Engineer: The target is an Ead/Ea22-like family protein, possibly just one domain of it: MSINKGEPMSNIDKQALLGADKHANQHRLSRLIIEANSAELRAIAEAVEQYTDQLIAALADSEKRIAELESKLSKPVLLPKTNGYWTEQEKAYEEAITLAKRQVRLAGFSVEDM

The starting design is a 63-residue minibinder: MRRRRRDDGSVSDEEIRRLIEWLRQWMRVLQRLGGRSSPSAREFIIILQTLFGLLRRYLRRRS

Predicted complex (target, then binder):
Amino acid sequence: MSINKGEPMSNIDKQALLGADKHANQHRLSRLIIEANSAELRAIAEAVEQYTDQLIAALADSEKRIAELESKLSKPVLLPKTNGYWTEQEKAYEEAITLAKRQVRLAGFSVEDM
Amino acid sequence: MRRRRRDDGSVSDEEIRRLIEWLRQWMRVLQRLGGRSSPSAREFIIILQTLFGLLRRYLRRRS
């Protein structure tokens, strides 16, 4: 998979940002806030919690949207079957459908006959 | 003397260093993303730098 555009938010980043390390460090920070009894530390720690939660939610939304797009690309677009042509009207019809199929494929979709 | 250990509710120096390391990881990731000029990433980097400074000051005060 990634032949590698640097595997965007992959394994190492997920460990640091989303996983058990975030939970453990938020717990440590909460304990430190109580010990230090510092309003400044508390306010900054709450902002960190909000920003990390927002980033995690944005990541989850992005992953959902990628999965939806991949699902859409896996489904073929149905276009009329082409049968050959005998008249100039039939030739124009067949050429239009052929062009449409080409354009749909260039946009990244597969095509099947209706 | 042994009683002043972390189990008294105190956060150990090691735990503070783990927090600092975790913030450094967040900063590295966000600085790569912030190279794309995202306003939200820049705000978060500033917040992390502020927290980093507060933690270093707190650790120094305890030593």

How does it sit?

Analyst: Every structure and outcome here is a computed prediction, with no binding measurements behind it. The binder lays two helices against a largely helical site. On the first, L19, W22, W26, V29 and L30 cover a stretch that includes target L17, N25, L29 and L55, while binder E15 forms a salt bridge with target R31. The second brings F44, I47, L48, L51 and L54 against the target helix bearing I44, V48 and Y51.

Engineer: Each round is compared with the best design so far, the reference. What does R4A do?

Analyst: Binder R4 lies in a loop and has no steady contact with the target. The mutation gives a predicted loss, and the variant has no reliable pose. The contacts don't explain why.

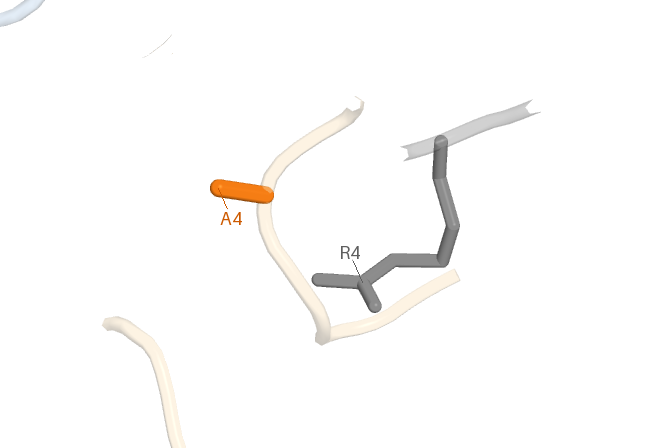
R4A is overlaid on the earlier pose, with the old side chain gray and the new one orange; target residues, blue in these close-ups, are too distant to appear. These views use one predicted model apiece and draw its polar contacts as dashes; a bond that most other predictions lack is treated as absent in the text.

Engineer: What about S10K with L51V?

Analyst: Binder S10, on the first helix, hydrogen-bonds through backbone to target R31, and L51, on the second, rests on target I44 and V48. Predicted affinity falls sharply, leaving no trustworthy placement. Lysine may repel R31, or valine may be too short for the hydrophobic patch, but the effects can't be separated.

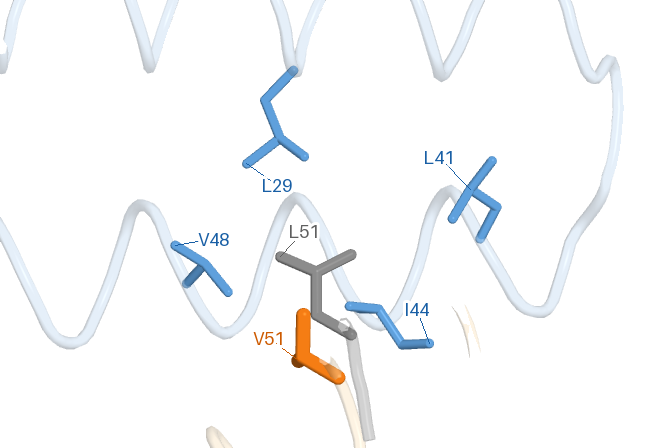
L51V is shown with target L29, L41, I44 and V48.

Engineer: And L54R, on the second helix?

Analyst: The leucine sits against target E40, L41 and I44. This variant ranks worse and isn't docked with confidence. In this arrangement, a charged group may be a poor substitute for leucine beside L41 and I44.

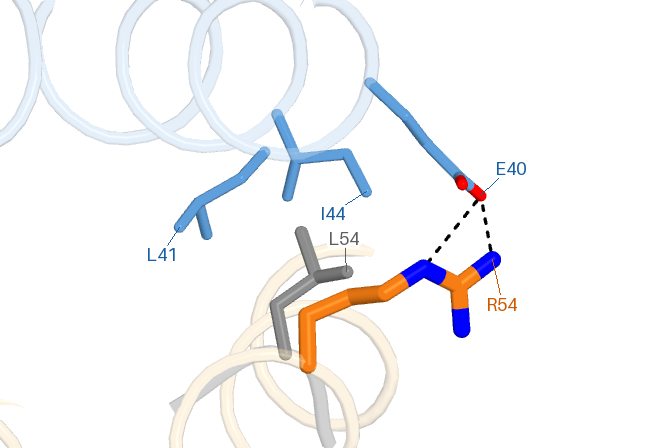
L54R appears with target E40, L41 and I44.

Engineer: How do S10D and L48I fare together?

Analyst: Binder S10 has that backbone bond to target R31, and L48 touches target V48. Predicted affinity decreases, and the pose is uncertain. An acid near R31 sounds reasonable, but isoleucine branches close to the backbone and may pack differently from leucine. Either mutation could be responsible.

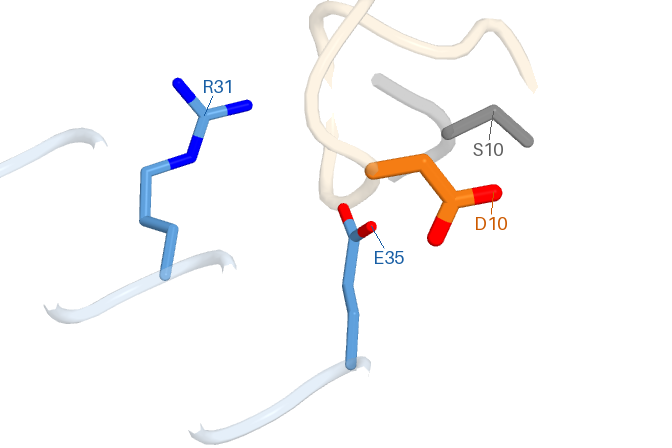
S10D is drawn with target R31 and E35.

Engineer: What happens with L19F and L30F?

Analyst: Both are on the first helix, L19 against target N25, R28 and L29, and L30 against target L55. The pair brings a large predicted loss, with no dependable pose. Rigid rings may crowd spaces that fit leucine, though I can't say at which position.

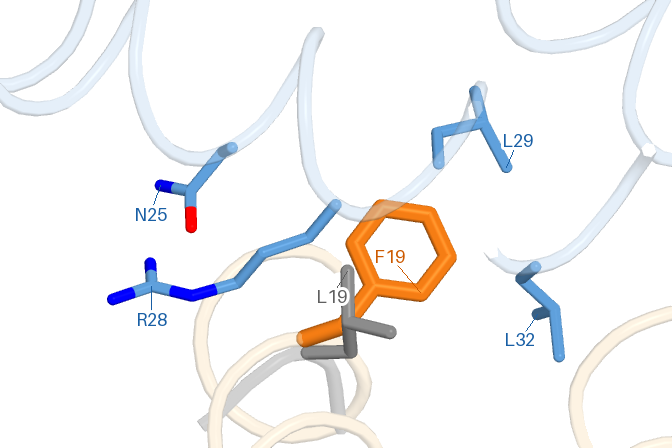
L19F is shown among target N25, R28, L29 and L32.

Engineer: What does E15A do?

Analyst: Binder E15 leans on target R28 as well as pairing with R31. With alanine, the design is predicted to bind much more weakly, and its placement is unresolved. This mutation comes alone, so the acidic side chain appears important, probably because it offsets the charge of those arginines.

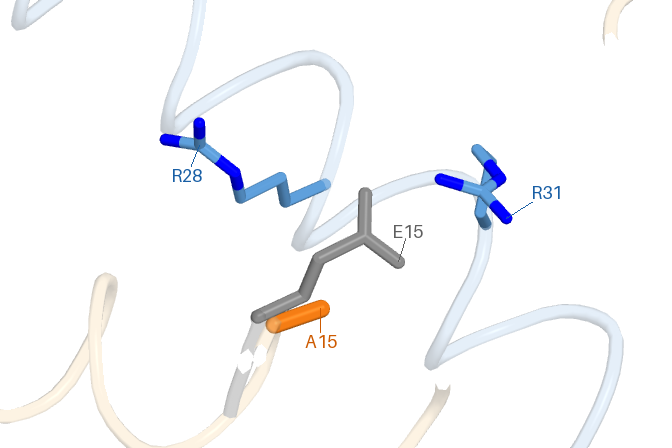
E15A is overlaid on the earlier pose beside target R28 and R31.

Engineer: And its neighbor, with I16A?

Analyst: Binder I16 makes no consistent target contact. The variant ranks worse and has no convincing pose. Isoleucine might support the binder's own fold, but the contacts offer no explanation.

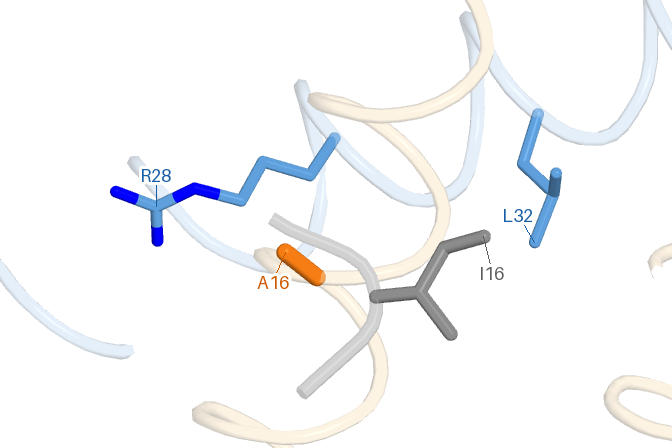
I16A is overlaid on the earlier pose near target R28 and L32.

Engineer: What about V11E with I47P?

Analyst: Binder V11, on the first helix, touches target R31 and L32 and makes a backbone hydrogen bond to target E35. I47, on the second, lies against target A47 and Y51. Predicted affinity rises, and this becomes the reference. E11 has no steady contact, P47 keeps only Y51, and binder S10 loses its bond to R31. Those losses don't account for a gain. Proline can bend or restart a helix, so the binder may settle differently, but neither mutation can be credited alone.

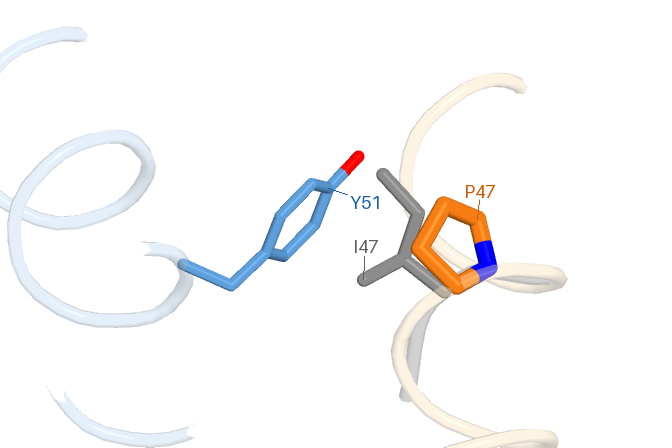
I47P is shown with target Y51, the old binder laid onto the new pose.

Engineer: How does L54R fare on this reference?

Analyst: Here binder L54 touches only target I44. The result is a predicted gain, and the mutation is carried forward. R54 still rests on I44, presumably through the hydrocarbon part of its side chain. The same mutation ranks worse on the starting design, where leucine also touches E40 and L41. The position may now be exposed enough to accommodate a charge, so its preference seems to depend on the surrounding design.

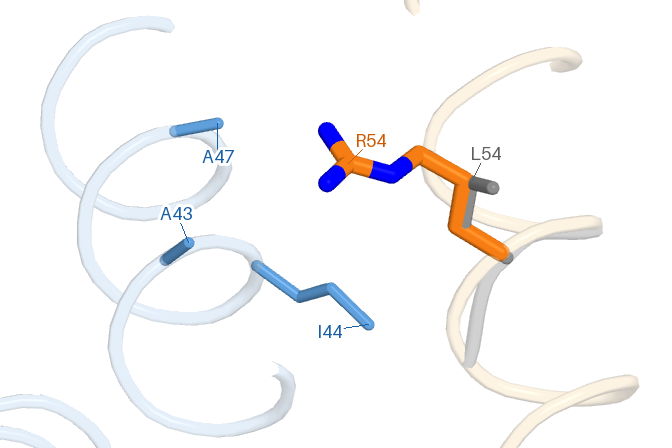
L54R appears with target A43, I44 and A47.

Engineer: What do R5Q and L19W do?

Analyst: Binder R5 is a loop residue without a steady partner, while L19 still meets target N25, R28 and L29. The variant ranks far worse, and no reliable pose emerges. Both aromatic replacements at position 19 accompany large losses, which suggests limited room, although each comes with another mutation.

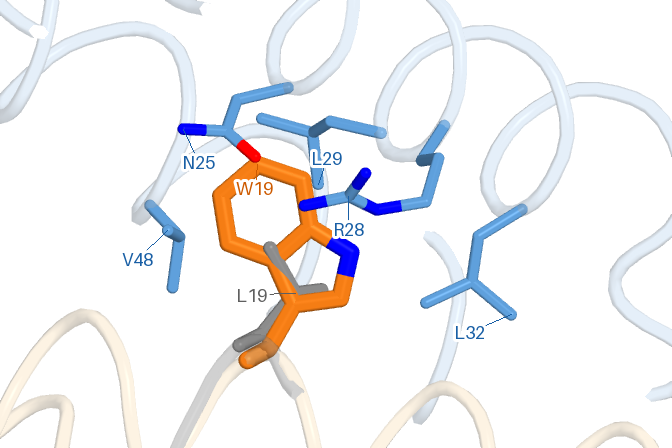
L19W is drawn among target N25, R28, L29, L32 and V48.

Engineer: And L48F?

Analyst: In the reference, binder L48 lies against target Y51 and L55. Predicted affinity decreases. F48 keeps L55 but trades Y51 for T52, and binder F44 picks up target Q54 while losing its backbone hydrogen bond to Y51. The larger ring probably shifts the second helix out of its fit around that tyrosine.

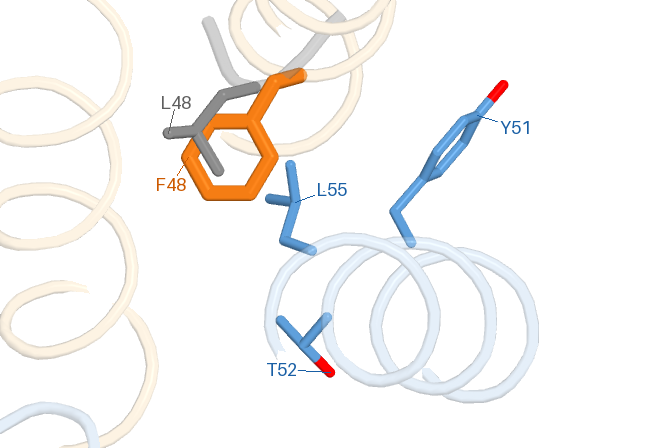
L48F is shown with target Y51, T52 and L55.

Engineer: What about E15D?

Analyst: Binder E15 now forms salt bridges with both target R28 and R31, and packs against R28. The aspartate version is predicted to bind more tightly and becomes the reference. D15 preserves those interactions and adds contact with target L32. The shorter side chain may let the helix sit closer while retaining the charge that alanine lacks.

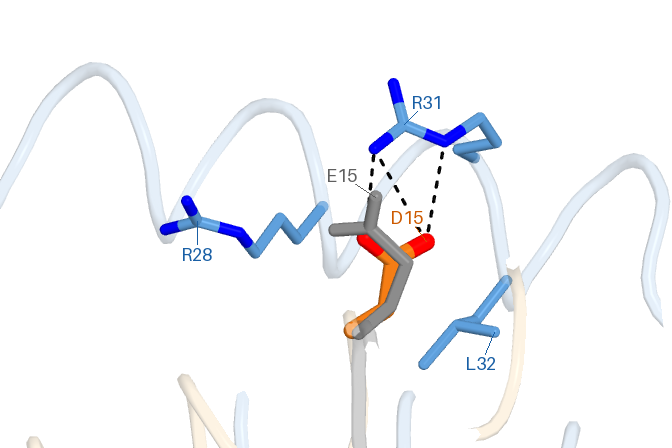
E15D appears with target R28, R31 and L32.

Engineer: How do D15W and R54W fare?

Analyst: Binder D15 pairs with the target's two arginines and touches L32, and R54 rests on target I44. Predicted affinity falls steeply, and the complex has no credible pose. Losing the acid is a likely cause, given E15A, but the bulk of either tryptophan could contribute.

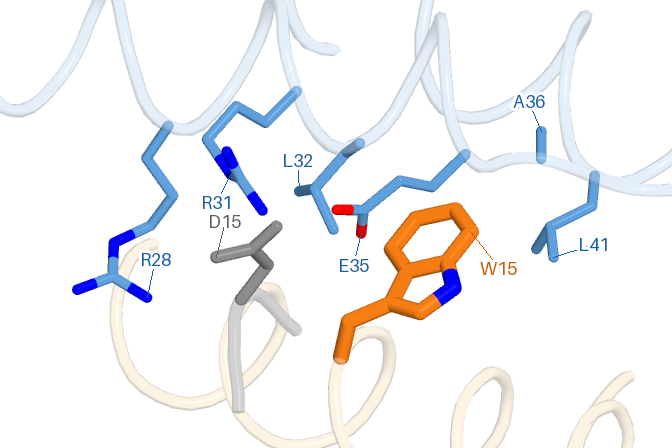
D15W is drawn with nearby target residues, including R28, R31, L32 and E35.

Engineer: What happens with D8Q and L33D?

Analyst: Binder D8, in a loop, has no regular contact, and L33, on the first helix, only grazes target L59. Predicted affinity is about the same, so the reference stays. Q8 brushes target N37, and D33 brushes target S10 and K14. Binder W26 gains target L18, and F44 gains packing on target Y51 and Q54. However, F44 loses its backbone bond to Y51, and binder L48 leaves target Y51 and L55. These shifts may roughly cancel.

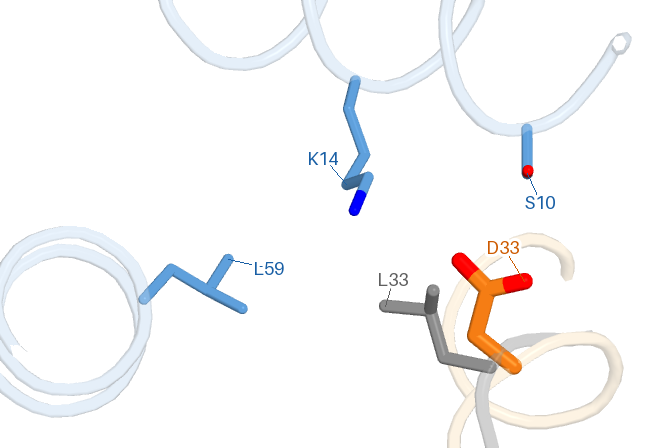
L33D is shown with target S10, K14 and L59.

Engineer: And R5Q with Q25M?

Analyst: Binder R5 now skims target N37, and Q25, on the first helix, lightly touches target A16 and L17. The ranking is essentially unchanged, and neither mutation is kept. Q5 has no steady contact, while M25 packs against A16, perhaps too small a patch to matter. R5Q being tolerated here makes L19W the likelier cause of the earlier loss, though the references differ.

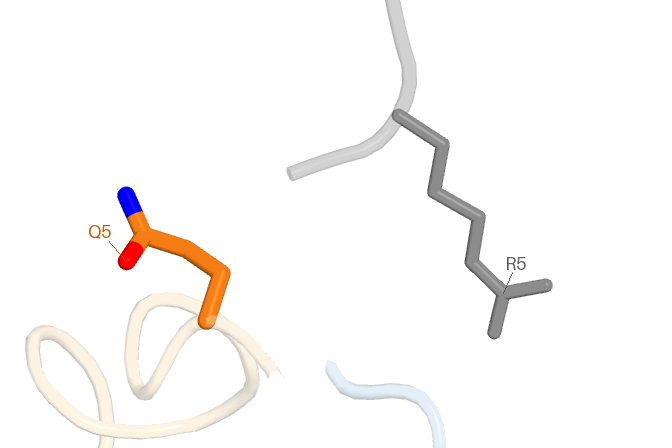
R5Q is shown with the old binder laid onto the new pose and no target residue near enough to draw.

Engineer: What does Q49R do?

Analyst: Binder Q49 is on the second helix, with no consistent target contact. There is no appreciable predicted change, and the reference stands. R49 finds no partner either, probably because the position points away from the interface.

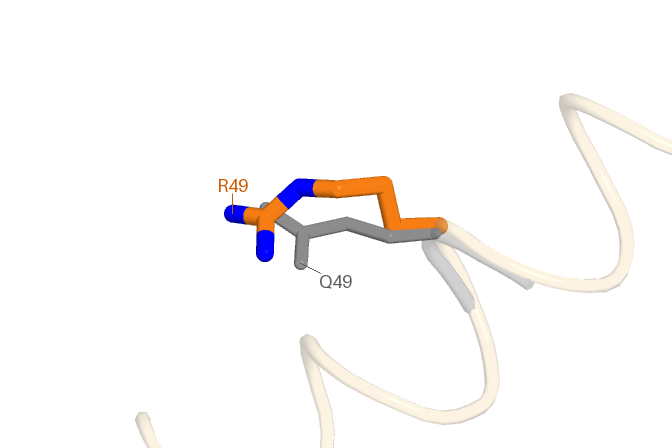
Q49R is shown with no target residue close enough to appear.

Engineer: Which design is best overall?

Analyst: The one carrying V11E, E15D, I47P and L54R, which ranks far better than the start and has a confidently predicted interface: MRRRRRDDGSESDEDIRRLIEWLRQWMRVLQRLGGRSSPSAREFIIPLQTLFGRLRRYLRRRS

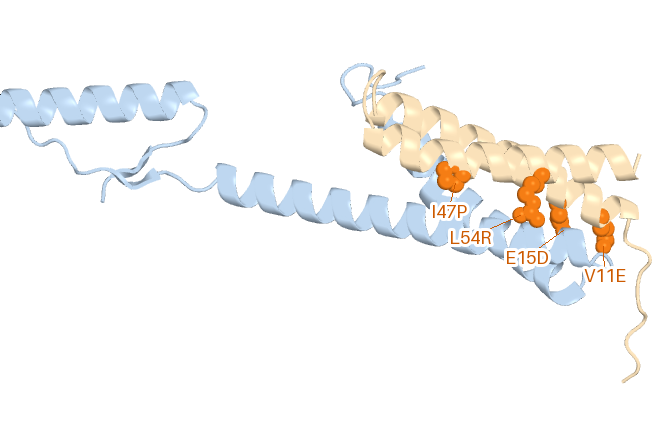
The final complex has the target in pale blue, the binder in pale orange, and side chains that differ from the start as orange spheres.

Engineer: So what does this target want from a binder?

Analyst: The predictions favor an acid at binder position 15, facing target R28 and R31, with aspartate ahead of glutamate. Around the edges, binder R32 and R61 pair with target D13 and E40, though no mutation tests those bridges.

Between them runs a mostly hydrophobic surface. On the first helix, binder L19 meets target N25, R28 and L29, W22 covers target K22, N25 and T52, and W26 reaches target L17, L55, I56 and L59, with binder L23, V29 and L30 alongside. On the second, binder F44, P47, L48 and L51 gather around target Y51, binder R54 and L55 rest on target I44, and Y58 covers target S38, E40 and L41.

The predictions favor keeping leucine at 48 and, less certainly, at 19, 30 and 51, where replacements come only in pairs. Arginine at 54 helps only with V11E and I47P present, and R4 and I16 both rank above alanine for unclear reasons. The changes to avoid are removing the acid at 15 and putting aromatic rings where those leucines already fit.